User: My target is a DUF3037 family protein from Actinomycetes, possibly a single domain of it, and my binder is an antibody Fv.

Target sequence: MSTLAYQYVVLRAVPRIEREEFVNIAVVLHCKESNYLALRSGPWRERVLALDPAADTGAIARSLEGVAQVCAPPDGHFASEMTTSERFGWLAAPRSVVVQPGPAHGGTTADPVAQLTALCSEYVDVPRDS

Starting Fv: VH: EVQLEESGPELVKPGASVKISCKASGYSITTSFMNWLRQKPGQGLEWIGWVFKNKARYNEKFKDKATLTADTSSSIVYMHLSSLTSDDNAVYFCTRRTLDIWFDYWGEGTLLTVSS VL: DILMTQTPLSLPVSLGDQASISCRSSQSLQYSRGIYFLEWYLQKPGQSPTLLIYKASNRFSGVPDRFSGSGSGTDFTLKISRVEAEDLGVYYCFQGSKLPGTFGAGTKLEVK

Here is the predicted structure of the unmutated complex.
């Protein structure tokens, strides 16, 4: 069974950047060998609003849409000229806005799509009774 | 901390060329677009173009004037301006573009003076 | 090219006043579903511009809450609820929704 190297970042909502408090809201995964780059988000609104009742959840949602477009850019989008490796680097670059990437991590997987789902469940989804 | 350090002021003669540099630190320039802007004395700002690795996009107004390149190993981007005239007198800024923001960090500017 | 029209070009104020600056584009700045790359910058004399507002309405890190941005489509506004001395300078709007990115001509905020 072939294994593929991947890297990922967890995206964080940071409602008040100066306080350094955050909630995980999505995962972006890149696999160069399969040319795979994708975003998966989970339920984040209640947790963000519990952290900061004045948080602009619309701005957070719009930022995630921007990330999704970099992952799969429409025709004419400036990111369509970039490779998936370059686009991941851009999404992983540190920035001082309300949606920020955490550190990059790596691993190997037989199935990047399944791996992204598993990571999103681990980092973002609300724990369930098991 | 992100810092953009531009090369110092330039005084050149009409018809010459100049190469202005911008050294980035605190991040990898392979992860961001680098813009160049022009501001003529007492005037507003104009976007010249951006460079990302070996790729560049230009404002059509500057396509025959400016050439943007990057040396990712040294973390320096360059703007080459050709066939200089007094119309090119300005301060030139390098700036970083991210996913959300066109110009989040700015160099201090490079003053170009073209005089005979 | 998208023309960005700022009004007024000069805005004299007394400190403590409210200030309002308009930016109008010649075409809609909608980039995609509710996304506008419309930004506001302040340039103080002898300095590089600094970012105030991105994506029409989001304050950048460290920007006081007396600054607010609003608008959609072609009409955008920057408001300063109580002008302070440190707010004086030239304000620029910028659109990056359609290439080439373009700036307004600037609004000089100055003391009466």
């Amino acid at each position: 069974m072939s294994t593929l190297a991947y890297q990922y970042v967890v995206l964080r909502a940071v409602p008040r950047i100066e306080r350094e408090e955050f909630v995980n809201i999505a995962v972006v995964l890149h696999c160069k060998e399969s040319n795979y780059l994708a975003l998966r988000s989970g339920p984040w609104r209640e947790r963000v609003l519990a952290l900061d009742p004045a948080a602009d959840t619309g701005a957070i949602a719009r930022s995630l849409e921007g990330v999704a477009q970099v992952c799969a850019p429409p025709d004419g989008h400036f990111a369509s000229e970039m490779t998936t490796s370059e686009r991941f680097g851009w999404l992983a670059a540190p920035r001082s806005v309300v949606v920020q990437p955490g550190p990059a991590h790596g691993g190997t997987t037989a199935d990047p799509v399944a791996q992204l789902t598993a990571l999103c469940s681990e980092y973002v989804d609300v724990p369930r009774d098991s | 901390e992100v810092q953009l350090e531009e090369s110092g002021p330039e005084l050149v003669k009409p018809g010459a060329s100049v190469k202005i540099s911008c050294k980035a630190s605190g991040y990898s320039i392979t992860t961001s677009f680098m813009n160049w802007l022009r501001q003529k004395p007492g005037q507003g700002l104009e976007w010249i173009g951006w460079v990302f690795k070996n790729k560049a996009r230009y404002n059509e107004k500057f396509k025959d004037k400016a050439t943007l390149t990057a040396d990712t190993s040294s973390s320096i981007v360059y703007m080459h301006l050709s066939s200089l005239t007094s119309d090119d007198n300005a301060v030139y800024f390098c700036t970083r573009r991210t996913l959300d923001i066109w110009f989040d960090y700015w160099g201090e500017g490079t003053l170009l003076t073209v005089s005979s | 090219d998208i023309l960005m029209t700022q009004t007024p070009l000069s805005l004299p104020v007394s400190l403590g006043d409210q200030a309002s600056i308009s930016c109008r584009s010649s075409q809609s700045l909608q980039y995609s579903r509710g996304i506008y790359f419309l930004e506001w910058y302040l340039q103080k004399p002898g300095q590089s511009p600094t970012l105030l507002i991105y994506k029409a309405s989001n304050r950048f890190s460290g920007v006081p809450d007396r600054f607010s941005g609003s608008g959609s489509g072609t009409d955008f506004t920057l408001k300063i609820s109580r002008v302070e001395a440190e707010d004086l300078g030239v304000y620029y709007c910028f659109q990056g929704s359609k290439l080439p990115g373009t700036f307004g001509a600037g609004t000089k905020l100055e003391v009466k």

What is the site like?

Reply: It spans helices and loops of the target, mixing nonpolar residues such as Phe78, Met82, Trp90 and Val97 with charged ones such as Glu65, Glu81, Glu86 and Arg95. Numbering runs sequentially along each chain, not by an antibody scheme.

All structures here are modeled, and every verdict on binding is a prediction drawn from them, not a measurement. Each round is compared with the baseline, the best design so far.

User: What does light-chain Tyr31→Leu/Tyr54→Met do?

Reply: It is predicted to diminish binding sharply. Tyr31, in CDR-L1, hydrogen-bonds to target His77, while framework Tyr54 rests against target Val97. Leucine cannot make that bond, and methionine lacks the flat ring. The variant has no reliable pose, and either loss could be responsible.

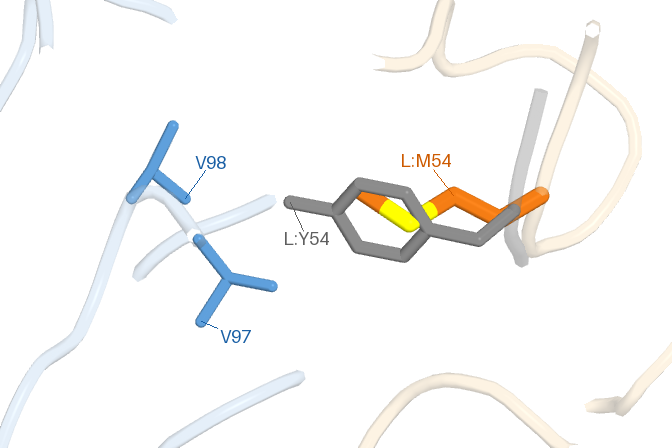
Light-chain Tyr54→Met near target Val97 and Val98, with the old side chain gray, the new one orange and target residues blue. The close-ups each come from a single predicted structure, whose polar contacts are dashed; the discussion ignores those that don't recur across predictions.

User: And heavy-chain Thr31→His/Leu99→Gly?

Reply: This pair is computed to be very unfavorable. Thr31, in CDR-H1, touches target Gly89 and Ala93, and Leu99, in CDR-H3, lies against target Val67 and Arg95. No dependable pose emerges. Glycine may leave a cavity and loosen the loop, though histidine could also contribute.

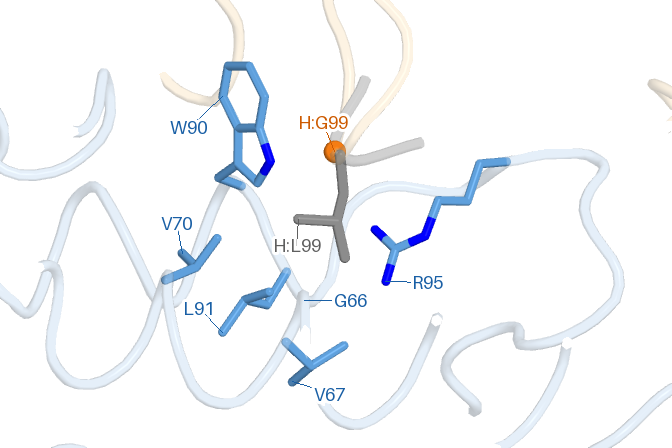
Heavy-chain Leu99→Gly near target Val67, Trp90 and Arg95.

User: What about heavy-chain Leu99→Ser/light-chain Gly34→Asn?

Reply: Affinity is expected to be greatly reduced, and the pose is uncertain. Small, polar serine probably replaces leucine's nonpolar contacts poorly. However, Gly34 in CDR-L1, which only grazes target Arg62, may have no room for a side chain.

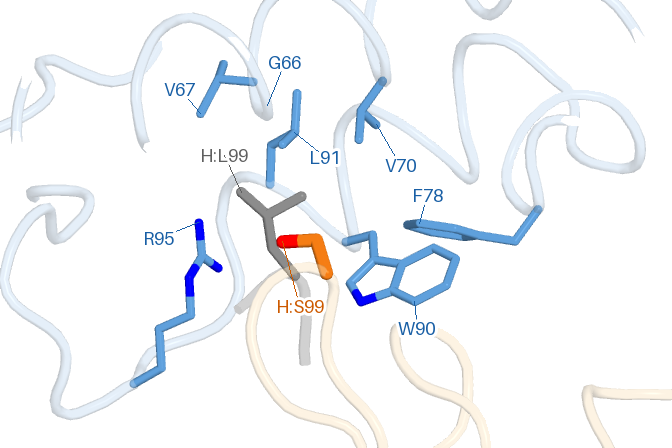
Heavy-chain Leu99→Ser near target Val67, Trp90 and Arg95.

User: How does light-chain Ser97→Leu fare, in CDR-L3?

Reply: It is predicted to be harmful. Ser97 has no consistent contact with the target and the variant has no trustworthy pose, so contacts don't explain this.

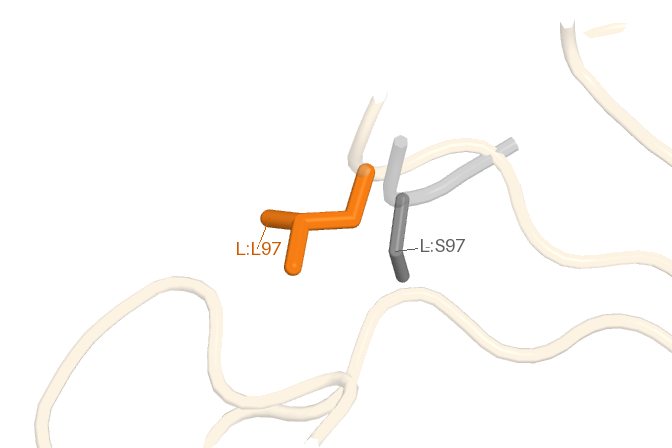
Light-chain Ser97→Leu, with no target residue close enough to draw.

User: What happens with heavy-chain Phe33→Pro, in CDR-H1?

Reply: The edit is computed to be strongly unfavorable. Phe33 sits against target Phe78, Met82 and Trp90. Proline has less reach and constrains the backbone, either of which might explain why no convincing pose remains.

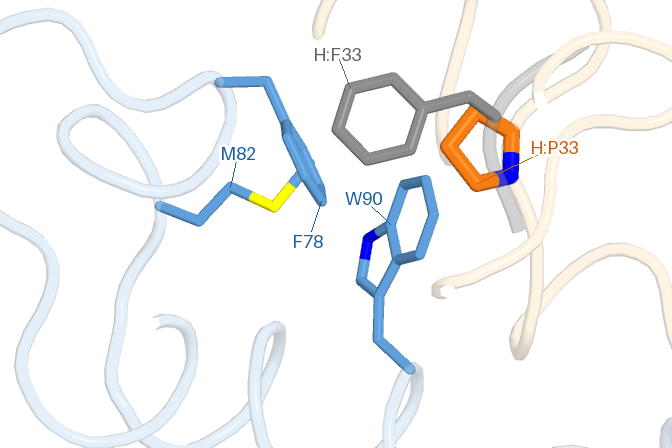
Heavy-chain Phe33→Pro near target Phe78, Met82 and Trp90.

User: And heavy-chain Thr31→Arg?

Reply: It is predicted to be harmless, with no real gain. Arginine keeps the contact with target Gly89 and loses Ala93. The position apparently has room for a long side chain, but the charge finds no partner. The baseline stays.

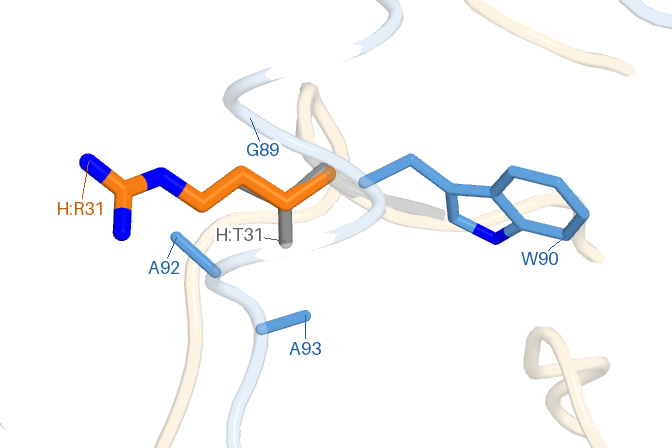
Heavy-chain Thr31→Arg near target Gly89 and Ala93.

User: What about light-chain Ile35→Phe, in CDR-L1?

Reply: Expected affinity is about the same. Isoleucine leans on target Arg62, whereas phenylalanine meets Gly66 a helical turn away. This looks like an even trade, and Ile35 stays.

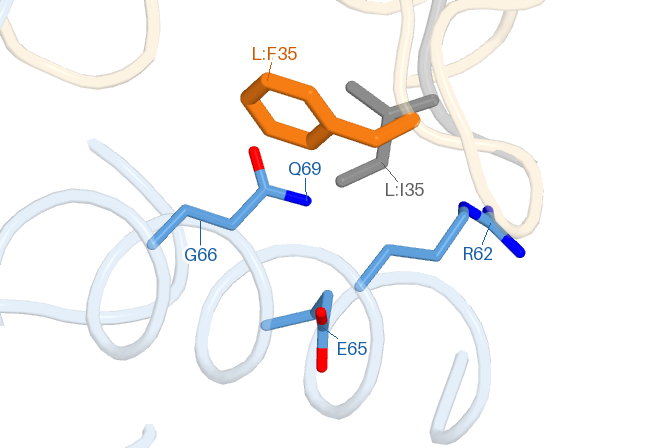
Light-chain Ile35→Phe near target Arg62 and Gly66.

User: What does light-chain Tyr54→Arg do?

Reply: It is predicted to be very harmful, leaving no reliable pose. A flexible, charged side chain is probably a poor substitute for the ring against nonpolar target Val97.

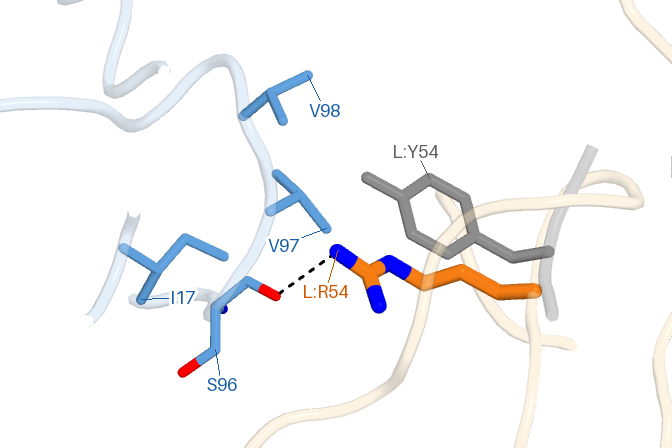
Light-chain Tyr54→Arg near target Ser96, Val97 and Val98.

User: And heavy-chain Leu99→Phe/light-chain Arg33→Pro?

Reply: Predicted binding hardly changes, so neither is kept. Phe99 retains target Val67 and Arg95 and also reaches Gly66, Val70, Trp90 and Leu91. In CDR-L1, Pro33 gives up arginine's salt bridge to target Glu65 and merely brushes Arg62. A gain may offset a loss, or both edits may be neutral.

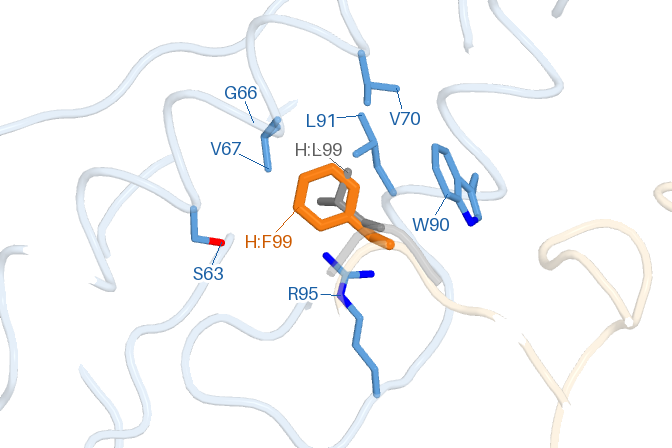
Heavy-chain Leu99→Phe near target Val67, Val70, Trp90, Leu91 and Arg95.

User: How about light-chain Ser32→Asn/Tyr54→Thr?

Reply: Together they are expected to reduce affinity severely, and the pose is unresolved. Ser32, in CDR-L1, only skims target Gln69, while threonine may be too short to cover Val97. Every Tyr54 replacement so far accompanies a large predicted loss, though only arginine appears alone.

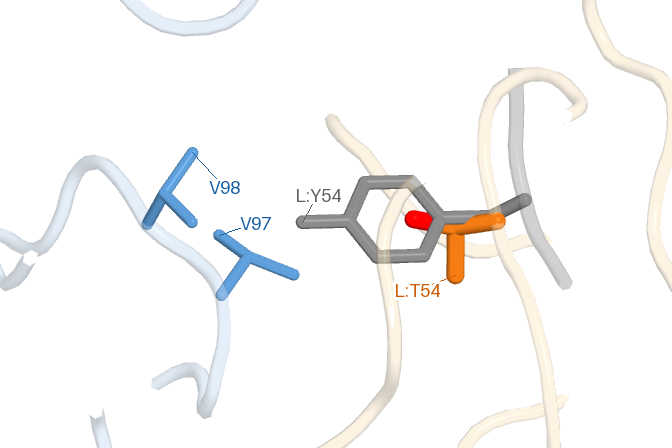
Light-chain Tyr54→Thr near target Val97 and Val98.

User: What comes of heavy-chain Lys55→Asn/light-chain Arg33→Asn?

Reply: The pair is predicted to diminish binding. Lys55, in CDR-H2, hydrogen-bonds to the backbone of target Glu81 and forms a salt bridge with Glu86, while Arg33 pairs with Glu65. Neutral asparagines cannot supply those salt bridges, which may matter, but there is no dependable pose to inspect.

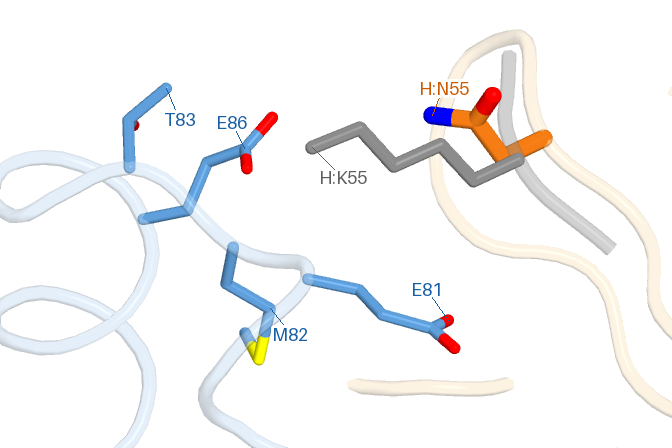
Heavy-chain Lys55→Asn near target Glu81 and Glu86.

User: And heavy-chain Arg97→Met/Thr98→Lys, in CDR-H3?

Reply: That is computed to be highly unfavorable. Arg97 lightly touches target Phe78 and Trp90, and Thr98 lies against target Arg95. Lysine there might be repelled by Arg95, but the pose is uncertain and the edits cannot be separated.

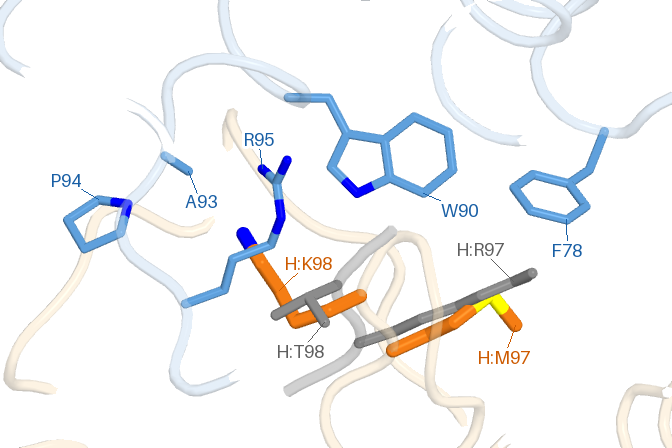
Heavy-chain Arg97→Met/Thr98→Lys near target Phe78, Trp90 and Arg95.

User: What about heavy-chain Phe33→Leu/Arg97→Trp?

Reply: This is predicted to boost binding, and it becomes the baseline. Leu33 keeps target Trp90 but lets go of Phe78 and Met82, while Trp97 settles against Phe78 and Trp90. Heavy-chain Trp50 and Lys55 now reach target Met82, and heavy-chain Phe52 reaches Trp90. The nonpolar patch seems better shared among the loops, though neither edit can take sole credit.

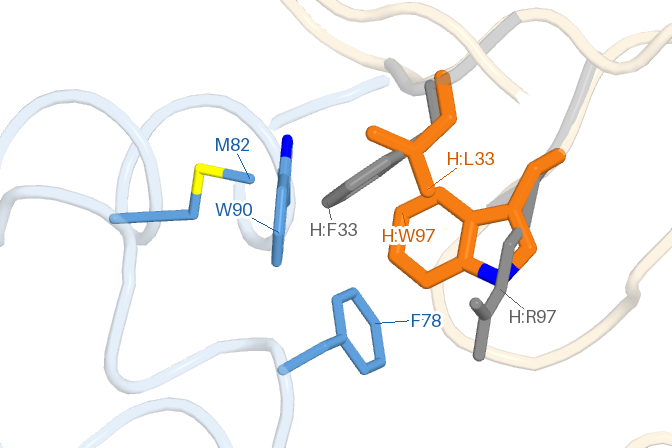
Heavy-chain Phe33→Leu/Arg97→Trp near target Phe78, Met82 and Trp90.

User: From there, what does heavy-chain Ser32→Ala/Trp97→Arg do?

Reply: It is expected to enhance affinity, so Ala32 and the restored Arg97 join Leu33 in the baseline. Ala32, in CDR-H1, just grazes target Trp90, as serine does. Arg97 holds target Phe78 but not Trp90. Heavy-chain Leu99 gains target Trp90 and loses Val67 and Val70, and heavy-chain Asp100 loses a hydrogen bond to target Ser63.

These contacts don't clearly explain the gain, but tryptophan at 97 is evidently dispensable.

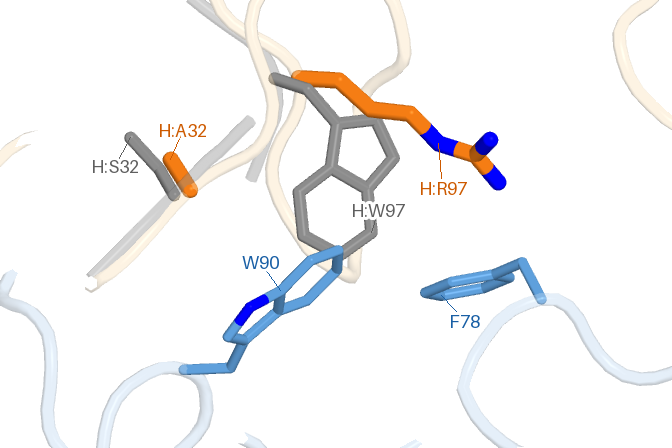
Heavy-chain Ser32→Ala/Trp97→Arg near target Phe78 and Trp90.

User: And heavy-chain Asp100→Arg, in CDR-H3?

Reply: The edit is predicted to be harmful. Asp100 forms a salt bridge with target Arg95 and touches Val97, whereas arginine makes no lasting contact. The pose shifts: heavy-chain Thr31 and Leu33 leave target Gly89, Ala93 and Trp90, and contacts form at Asp75, Gly76 and Phe78. Losing the charge pair plausibly unseats the binder.

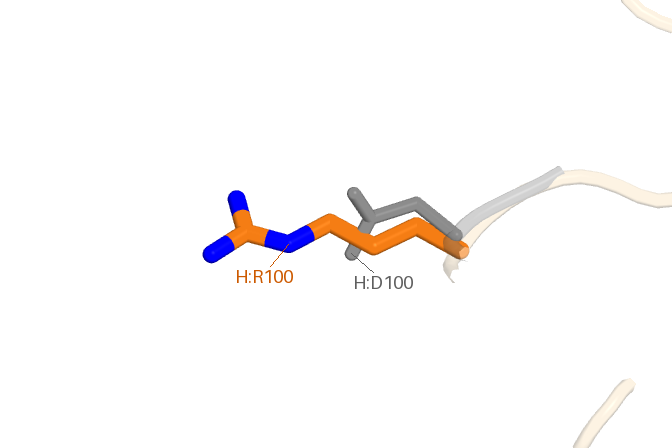
Heavy-chain Asp100→Arg, with the old binder laid onto the new pose and no target residue close enough to draw.

User: What about heavy-chain Trp50→Val/Asp100→Met?

Reply: Binding is predicted to diminish greatly. Trp50, in CDR-H2, rests against target Met82, and neither new residue holds on to the target. The binder again slides away from target Gly89, Trp90 and Ala93 toward Asp75 and Phe78. Neutral methionine also loses the Arg95 salt bridge, and removing tryptophan's bulk may add to the cost.

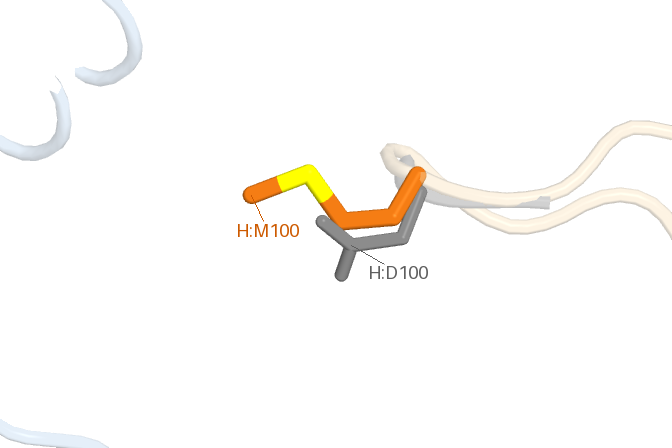
Heavy-chain Asp100→Met, with the old binder laid onto the new pose and no target residue close enough to draw.

User: How does heavy-chain Leu99→Val fare?

Reply: It is predicted to be helpful and is kept. Valine preserves leucine's contacts with target Trp90, Leu91 and Arg95 and adds Val70. A compact, branched side chain seems to fit this nonpolar spot better.

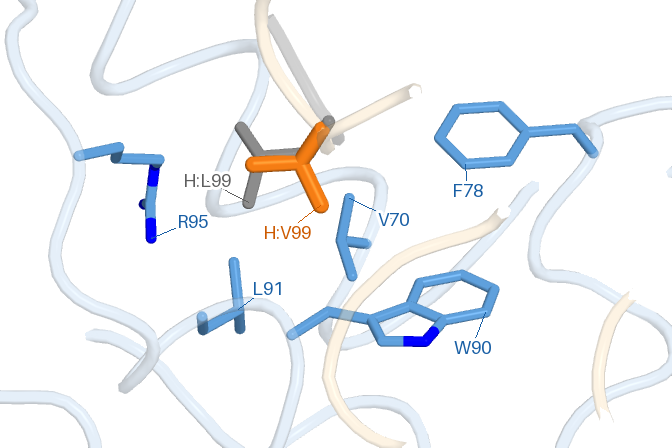
Heavy-chain Leu99→Val near target Val70, Trp90, Leu91 and Arg95.

User: Which design is best overall?

Reply: The one carrying heavy-chain Ser32→Ala/Phe33→Leu/Leu99→Val. It is predicted to bind far better than the start, with moderate confidence in the modeled interface.

Final Fv: VH: EVQLEESGPELVKPGASVKISCKASGYSITTALMNWLRQKPGQGLEWIGWVFKNKARYNEKFKDKATLTADTSSSIVYMHLSSLTSDDNAVYFCTRRTVDIWFDYWGEGTLLTVSS VL: DILMTQTPLSLPVSLGDQASISCRSSQSLQYSRGIYFLEWYLQKPGQSPTLLIYKASNRFSGVPDRFSGSGSGTDFTLKISRVEAEDLGVYYCFQGSKLPGTFGAGTKLEVK

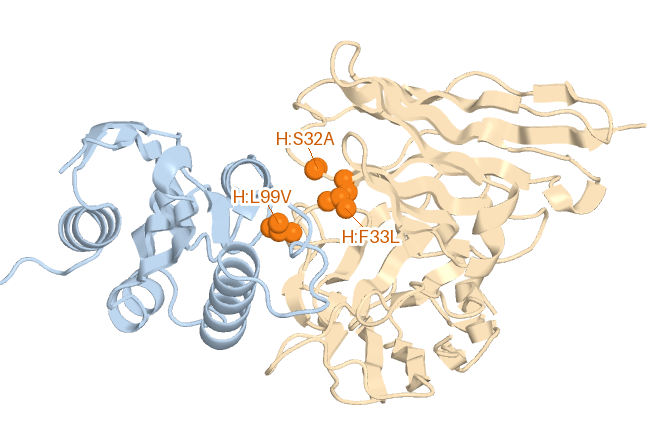
The whole final complex, with the target pale blue, the binder pale orange and side chains that differ from the start as orange spheres.

User: So what does this target want from a binder?

Reply: The predictions favor nonpolar cover for target Val70, Met82, Trp90 and Leu91, supplied by heavy-chain Leu33 and Val99 with aromatic Trp50 and Phe52. Heavy-chain Arg97 covers target Phe78, and light-chain Tyr54 lies against target Val97 and hydrogen-bonds to the Val98 backbone.

They also favor complementary charges: acidic heavy-chain Asp100 for target Arg95, and basic heavy-chain Lys53, Lys55 and Arg57 for target Glu81 and Glu86. Heavy-chain 31 and light-chain 35 appear more forgiving.

They argue against proline at heavy-chain 33, leucine at light-chain 97, and replacing heavy-chain Asp100 or light-chain Tyr54. Glycine or serine at heavy-chain 99 also looks risky, though that evidence comes only from paired edits.